Nanobody substitutions against a PqqD family protein

A loop leucine, with several phenylalanines nearby, marked the binding site on this target, a PqqD family protein from Hyphomicrobiaceae. The binder was a 121-residue nanobody. Every structure and outcome here came from computation, with no affinity measured.

Target sequence, possibly one domain of the protein: MLHRTVPRQAFGFFTEEMDGESVLFRLGRPKAIHLNETAALIWKLSDGTRSVQDLIDFLKAEYPDAQSDVEVDVERAVADLMRVGALLSTEAKSATP

Starting nanobody, numbered sequentially rather than by an antibody scheme: QVQLQESGGGLVQAGGSLRLSCTYSGQTSGIKVMGWFRQAPGKERETVATILISGGSTQYADAVKGRFTISRDNAKDTVYLEMNSLKPEDTAVYYCASVGITPPTWAENNWGQGTQVTVSS

In silico complex, binder last:
């Protein structure tokens, strides 16, 4: 289930700020990906220590005036980044009793 | 336009070391990332190591972590790949590459011509 997924930046991708917007690109690929504000934050926070649910919770706290769409926006951003290979997935481990 | 010139390849025994160099020239102010790729016969080209020009952050393929080091010398416009503990599976043509952003937006990727590294057992 996506919410238990723990995304991690794939090897070789990086971002650059252009005119206040983030552009994601990879050495050796001809295309860059424009990241909206949500996707740029998801990318930055995806270090393999936060599940998708953790990201949703964090962004709800960070953007209280946008809470109604946070879950869908996070899910879409993670899915899009995984589709292009920029985020890798693992499953969050259950805490041991 | 960015021109890249590799050097330092050659034949080395397993367990040995080589240092590859990549000198870059031309319109280099737009370069954001430099790195090394390799391609063994019959295999796809793969990324080996990258270095972010701003800040110097590096990334490595799992197969080379702990053995290879990418670095740069801004004064000489040169990026290095220090390869230690070489294995026969490291045998490949090694390519230097750059990517950057130039106005109005995107620069294309630029590639060197490659330098052969052969590791004998």
């Amino acid at each position: 289930m996506l919410h238990r997924t723990v995304p991690r930046q794939a090897f070789g991708f990086f971002t650059e700020e252009m005119d206040g917007e983030s552009v994601l690109f990879r050495l050796g690929r001809p295309k860059a990906i424009h990241l909206n504000e949500t996707a740029a934050l998801i990318w930055k926070l995806s270090d393999g220590t936060r599940s998708v649910q953790d990201l949703i919770d964090f962004l709800k706290a960070e953007y209280p005036d946008a809470q109604s769409d946070v879950e869908v926006d996070v899910e879409r951003a993670v899915a899009d980044l995984m589709r292009v290979g920029a985020l890798l997935s693992t499953e969050a481990k259950s805490a041991t009793p | 336009q960015v021109q890249l010139q590799e050097s330092g390849g050659g034949l080395v025994q397993a367990g040995g070391s080589l240092r590859l160099s990549c000198t870059y020239s031309g319109q280099t102010s737009g370069i954001k990332v430099m790195g090394w790729f390799r391609q063994a016969p019959g295999k796809e080209r793969e990324t080996v190591a990258t270095i972010l020009i701003s800040g110097g952050s590096t990334q490595y393929a799992d197969a080379v972590k702990g053995r290879f080091t990418i670095s740069r010398d801004n004064a000489k416009d040169t990026v290095y790949l220090e390869m230690n503990s070489l294995k026969p599976e490291d045998t490949a043509v090694y390519y230097c590459a750059s990517v950057g952003i130039t106005p109005p937006t995107w620069a294309e990727n630029n590639w060197g011509q490659g330098t052969q590294v052969t590791v004998s057992s």

In the starting model, the target's Leu27 lay against binder Phe37, Ala97 and Val99. Binder Gln59 in CDR2 hydrogen-bonded to the backbone of target Gly12 and Phe13, while Asn109 in CDR3 did the same at Gly28 and Arg29. Binder Lys32 formed a salt bridge with target Glu16. Each candidate was compared with the parent sequence, meaning the best design up to that point.

1. Changing Thr50 to Val in CDR2 improved the modelled interface. Threonine had only grazed target Phe11 and Leu27, whereas valine packed against Phe14 and Leu27. The two side chains are similar in shape, but valine has a methyl in place of the hydroxyl, which probably suited these nonpolar neighbours. Val50 was carried forward.

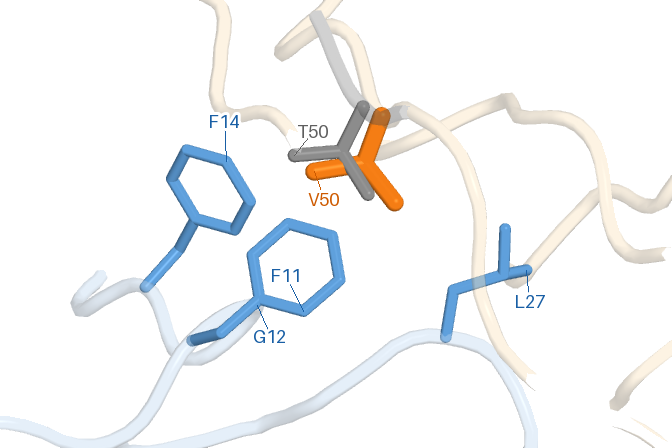
Thr50 to Val near target Phe11, Phe14 and Leu27, with the old side chain gray, the new one orange and target residues blue. The close-ups each come from a single predicted structure, whose polar contacts are dashed; the text goes by what most predictions agree on, which may be fewer bonds.

2. With Ile101 to Leu in CDR3, the modelled interface improved. The residue kept its contact with target Phe25 and traded Met18 for Glu16, while binder Ala107 lost contact with target Pro30. Leucine branches farther from the backbone and may have fitted the strand surface more comfortably, though the contacts alone did not explain the gain. Leu101 joined the parent sequence.

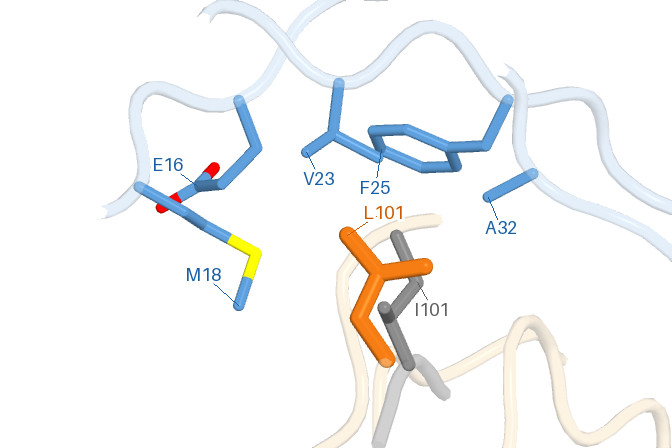
Ile101 to Leu beside target Glu16, Met18 and Phe25.

3. Val99 to Ala in CDR3 made the modelled interface deteriorate. Valine had spanned target Phe25 and Leu27, but alanine reached only Leu27. Removing two methyl groups probably left the aromatic ring less well covered, and Val99 stayed.

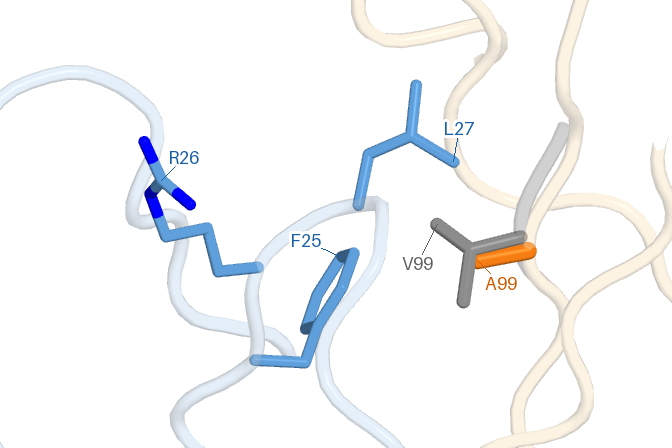
Val99 to Ala near target Phe25 and Leu27.

4. Ala107 to Val in CDR3 left the modelled interface about the same. Alanine had touched target Lys31, and valine added Pro30 and Ala32. The loop apparently had room for the larger group, but the extra contact brought no clear benefit. The parent sequence kept alanine.

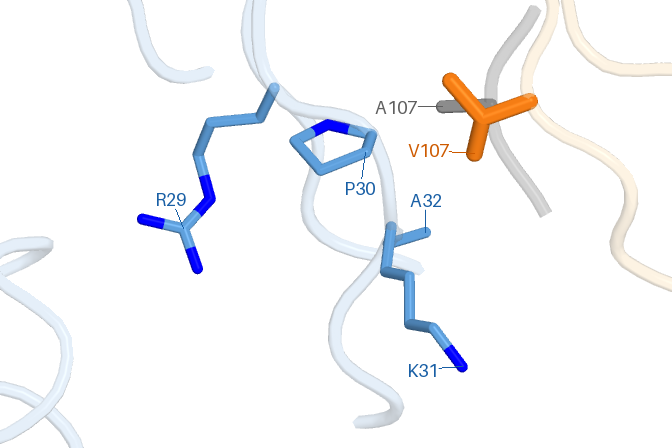
Ala107 to Val alongside target Pro30, Lys31 and Ala32.

5. After Gln59 to Phe in CDR2, the modelled interface deteriorated sharply. The ring still lay against target Phe11 and Phe14, but it could not make glutamine's hydrogen bonds to the Gly12 and Phe13 backbone. Elsewhere, binder Val50 lost target Leu27 and binder Ala61 lost Phe11, while CDR3 picked up contacts with Met18, Ala32 and His34. Despite the aromatic surroundings, this spot seemed to need a polar partner for the backbone. Gln59 was retained.

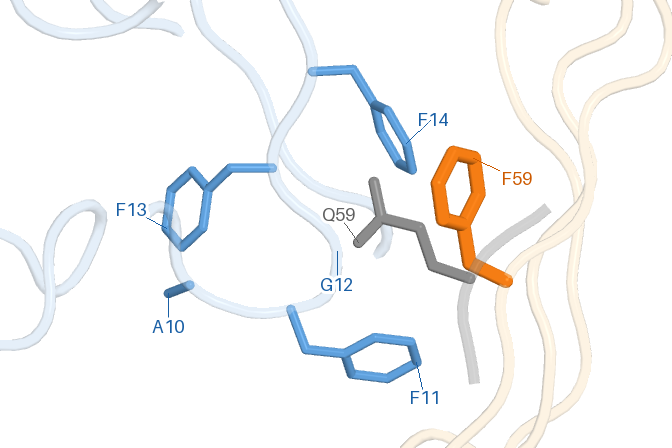
Gln59 to Phe at the target segment from Ala10 to Phe14.

6. The modelled interface deteriorated with Ala107 to Tyr. Beyond alanine's contact with target Lys31, tyrosine reached Phe25, Arg29, Pro30 and Ala32 and hydrogen-bonded to the backbone of Arg26 and Arg29. Binder Gln59, meanwhile, lost its bond to Phe13. Accommodating the large ring may have shifted the nanobody, though the contacts gave no firm explanation. Tyrosine was dropped.

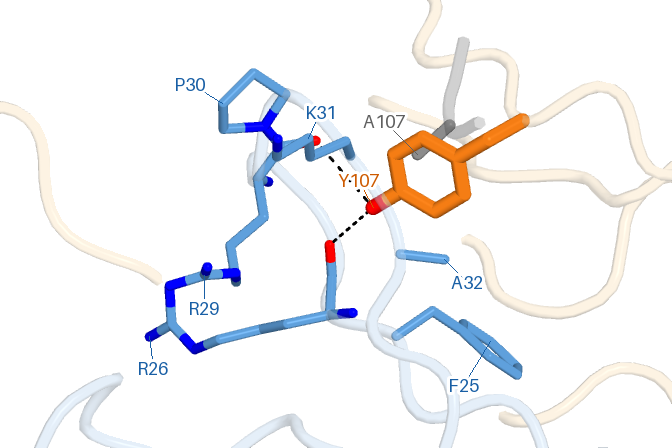
Ala107 to Tyr among target Phe25, Arg26 and Arg29 through Ala32.

7. This candidate combined Met34 to Phe, Gly35 to Asn, Leu52 to Tyr and Ser98 to Tyr, and the modelled interface deteriorated severely. In the parent, binder residues 34, 35 and 98 had sat at the fringe of target Leu27, and Leu52 had rested on Phe14. The candidate could not be placed reliably on the target. Every substitution added bulk, so crowding was plausible, but none could be blamed individually and none was kept.

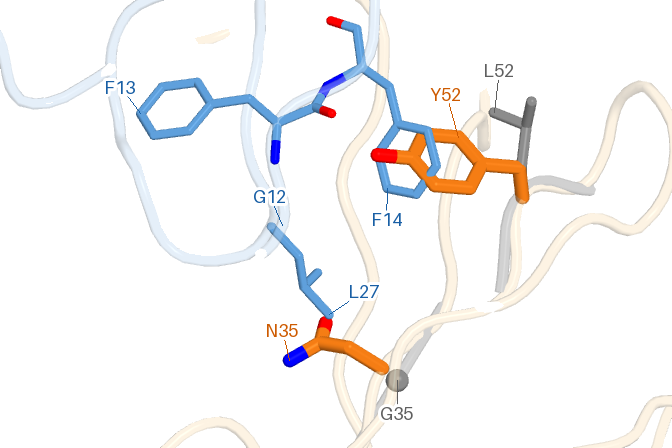
Leu52 to Tyr and Gly35 to Asn, overlaid on the parent's pose near target Phe14 and Leu27.

8. Gly100 to Lys, Thr105 to Leu, Trp106 to Ile and Ala107 to Val, all in CDR3, together improved the modelled interface. Leu105 packed against target Val23, Ala32 and His34, where threonine had made no lasting contact, and Val107 extended from Lys31 to Pro30 and Ala32. Residue 100 remained without a steady partner, and residue 106 gave up its faint touch on Pro30. Binder Val50 lost Leu27, and Gln59 lost its bond to Phe13. New hydrophobic packing by Leu105 was a plausible source of the gain, especially as Val107 alone had been neutral, but it was never tested separately. All four substitutions entered the parent sequence.

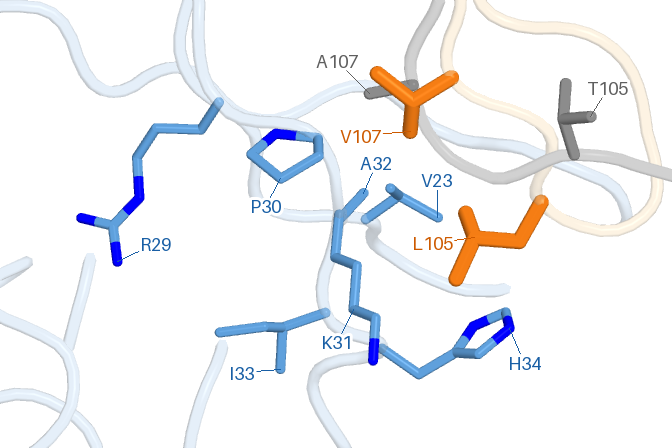
Ala107 to Val and Thr105 to Leu near target Val23, Pro30, Lys31, Ala32 and His34.

9. Ser54 to Arg in CDR2 made little difference to the modelled interface. Neither side chain held a steady contact with the target, so the added positive charge apparently found no partner, even with target Glu16 in the vicinity. Serine stayed.

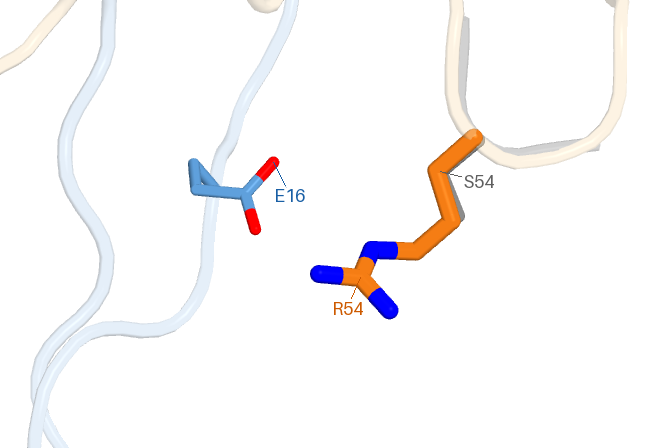
Ser54 to Arg, shown with target Glu16.

10. Replacing Pro104 with Gly in CDR3 caused the modelled interface to deteriorate greatly. Proline had only brushed target Met18, and glycine made no stable contact, a difference too small to explain the result. Proline restricts the backbone while glycine frees it, so the loop may have lost the shape that positioned Leu101 and Leu105. Pro104 was retained.

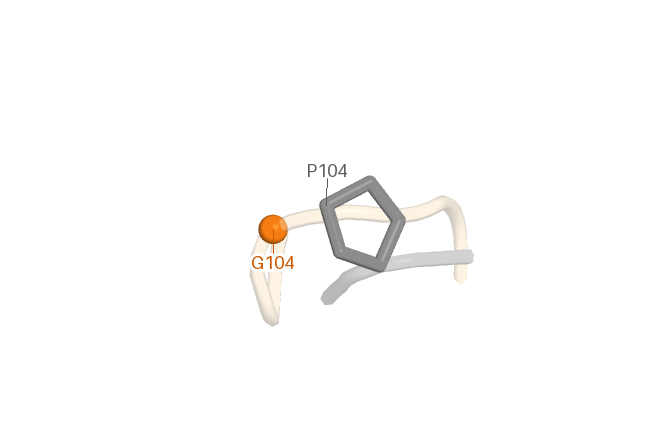
Pro104 to Gly, with no target residue close enough to be drawn.

11. The modelled interface was essentially unchanged by Ser98 to Gly in CDR3. Both residues made only glancing contact with target Leu27, suggesting that the serine hydroxyl contributed little. Binder Gln59 gained packing on Gly12 and recovered its bond to Phe13, without evident benefit. The substitution was not kept.

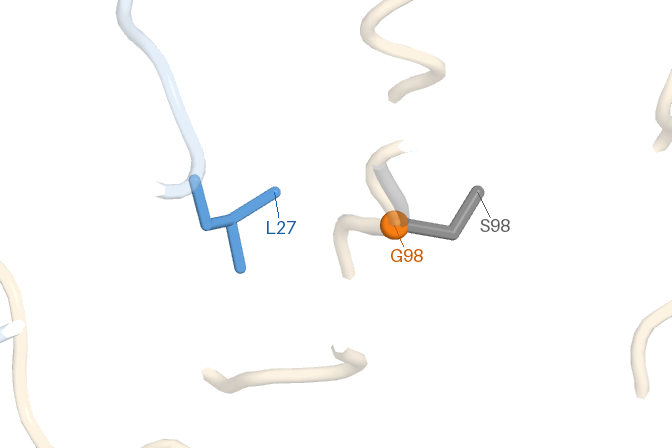
Ser98 to Gly near target Leu27.

12. With Ser57 to Ala in CDR2, the modelled interface held level. Neither residue engaged the target consistently, so removing the hydroxyl presumably cost nothing and gained nothing. The parent sequence stood.

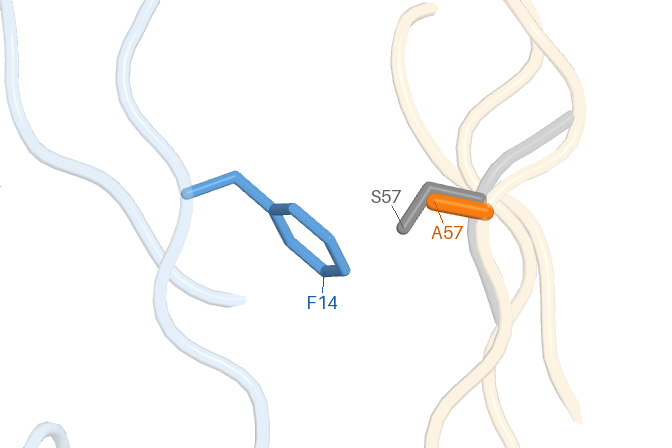
Ser57 to Ala, shown with target Phe14.

13. Gln59 to Ile made the modelled interface deteriorate steeply. Glutamine had packed against target Phe11 and Phe14 and bonded to the Gly12 backbone, whereas the isoleucine candidate had no dependable pose. Like phenylalanine, isoleucine lacks a hydrogen-bonding side chain, which strengthened the inference that the amide mattered. Glutamine remained.

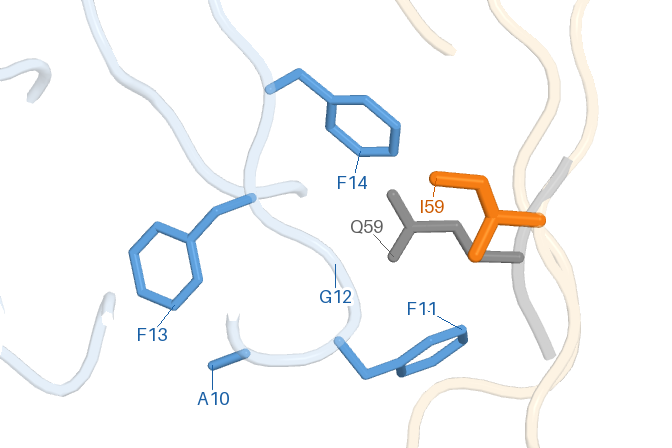
Gln59 to Ile beside target Phe11, Gly12, Phe13 and Phe14.

14. Ser54 to Tyr neither improved nor weakened the modelled interface appreciably. Tyrosine, like serine and arginine, found no lasting target contact, so this position probably lay outside the working surface. Ser54 was left in place.

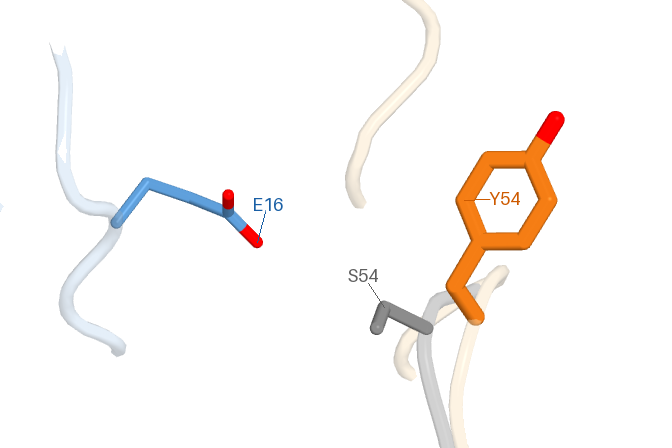
Ser54 to Tyr, shown with target Glu16.

15. When Val99 to Ile, Leu101 to Val, Pro103 to Lys and Val107 to Tyr were combined, the modelled interface deteriorated badly. In the parent, these CDR3 residues had together covered target Glu16, Met18, Phe25, Leu27 and Pro30 through Ala32. The candidate gave no trustworthy pose. Tyr107 had already been unfavorable in an earlier parent, and losing a proline could have loosened the loop, but the effects could not be separated. All four were discarded.

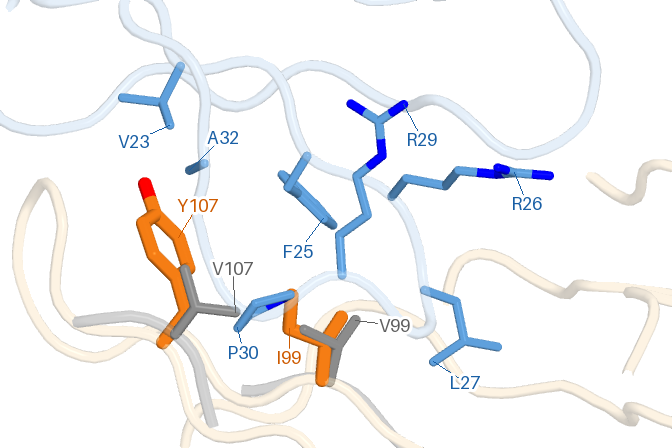
Val107 to Tyr and Val99 to Ile near target Phe25, Leu27, Pro30 and Ala32.

16. A large deterioration of the modelled interface followed Gly35 to Tyr, Ala97 to Pro, Leu101 to Asp and Leu105 to Lys. Binder Gly35 and Ala97 had bordered target Leu27, Leu101 had covered Glu16, Met18 and Phe25, and Leu105 had met Val23, Ala32 and His34. No convincing placement emerged. Charges on largely nonpolar patches, including an aspartate near Glu16, could have contributed, as could bulk or backbone strain near Leu27. The parent sequence was unchanged.

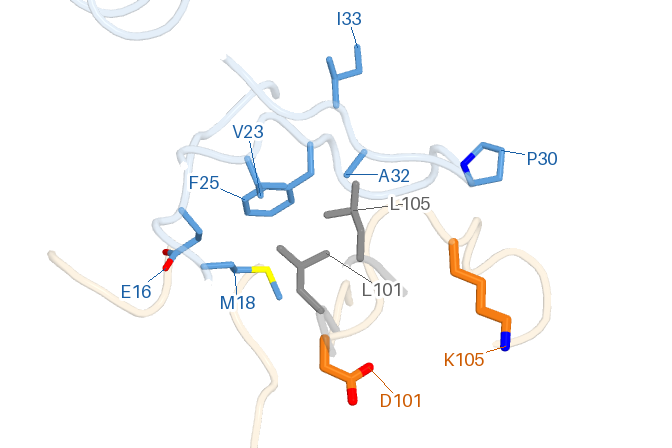
Leu105 to Lys and Leu101 to Asp, overlaid on the parent's pose near target Glu16, Met18, Val23, Phe25 and Ala32.

17. Met34 to Gln, Val99 to Leu, Leu101 to Ile and Asn109 to Phe together made the modelled interface deteriorate markedly. Residues 34 and 99 kept their target neighbours, while residue 101 lost Glu16. Phe109 packed on Leu27 and Gly28 but lacked asparagine's hydrogen bonds to the Gly28 and Arg29 backbone. Other contacts shifted too, with binder Lys32 moving from Glu16 to Met18 and Pro103 leaving Met18. The missing hydrogen bonds were a reasonable suspect, though not an isolated cause. None of these substitutions was adopted.

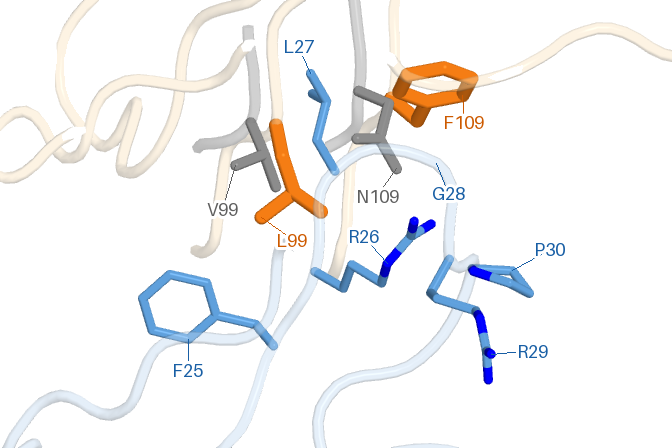
Asn109 to Phe and Val99 to Leu along target Phe25 through Pro30.

The best design was candidate 8, carrying Val50, Lys100, Leu101, Leu105, Ile106 and Val107. Its modelled interface was much improved over the start, although the prediction was only moderately confident.

Final sequence: QVQLQESGGGLVQAGGSLRLSCTYSGQTSGIKVMGWFRQAPGKERETVAVILISGGSTQYADAVKGRFTISRDNAKDTVYLEMNSLKPEDTAVYYCASVKLTPPLIVENNWGQGTQVTVSS

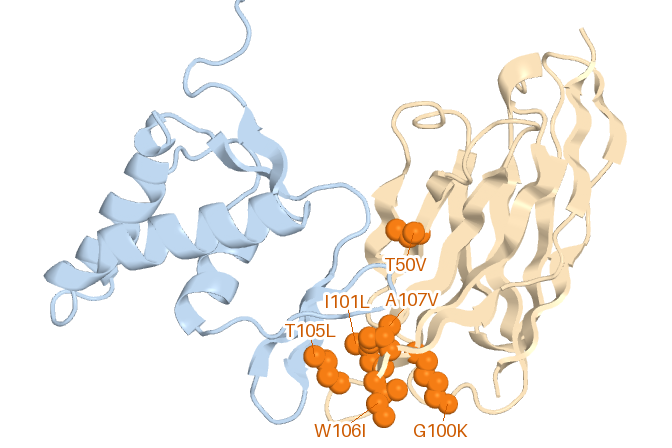
The final complex, with the target pale blue, the binder pale orange and side chains that differ from the start as orange spheres.

Against this target, the predictions favored moderately sized hydrophobic side chains over the nonpolar surface: binder Val50 on target Phe14, Val99 across Phe25 and Leu27, and Leu101 over Met18 and Phe25. Leu105 on Val23, Ala32 and His34 belonged to this pattern, though its support came from a combined change. They also favored amides facing the target's loop backbone, clearly for Gln59 at Gly12 and more tentatively for Asn109 at Gly28 and Arg29, along with proline at binder position 104. Substitutions at 54, 57 and 98 offered no gain. The changes to avoid were a nonpolar residue at 59, alanine at 99, glycine at 104, tyrosine at 107 and, less certainly, added bulk around target Leu27 or charges in place of the CDR3 leucines.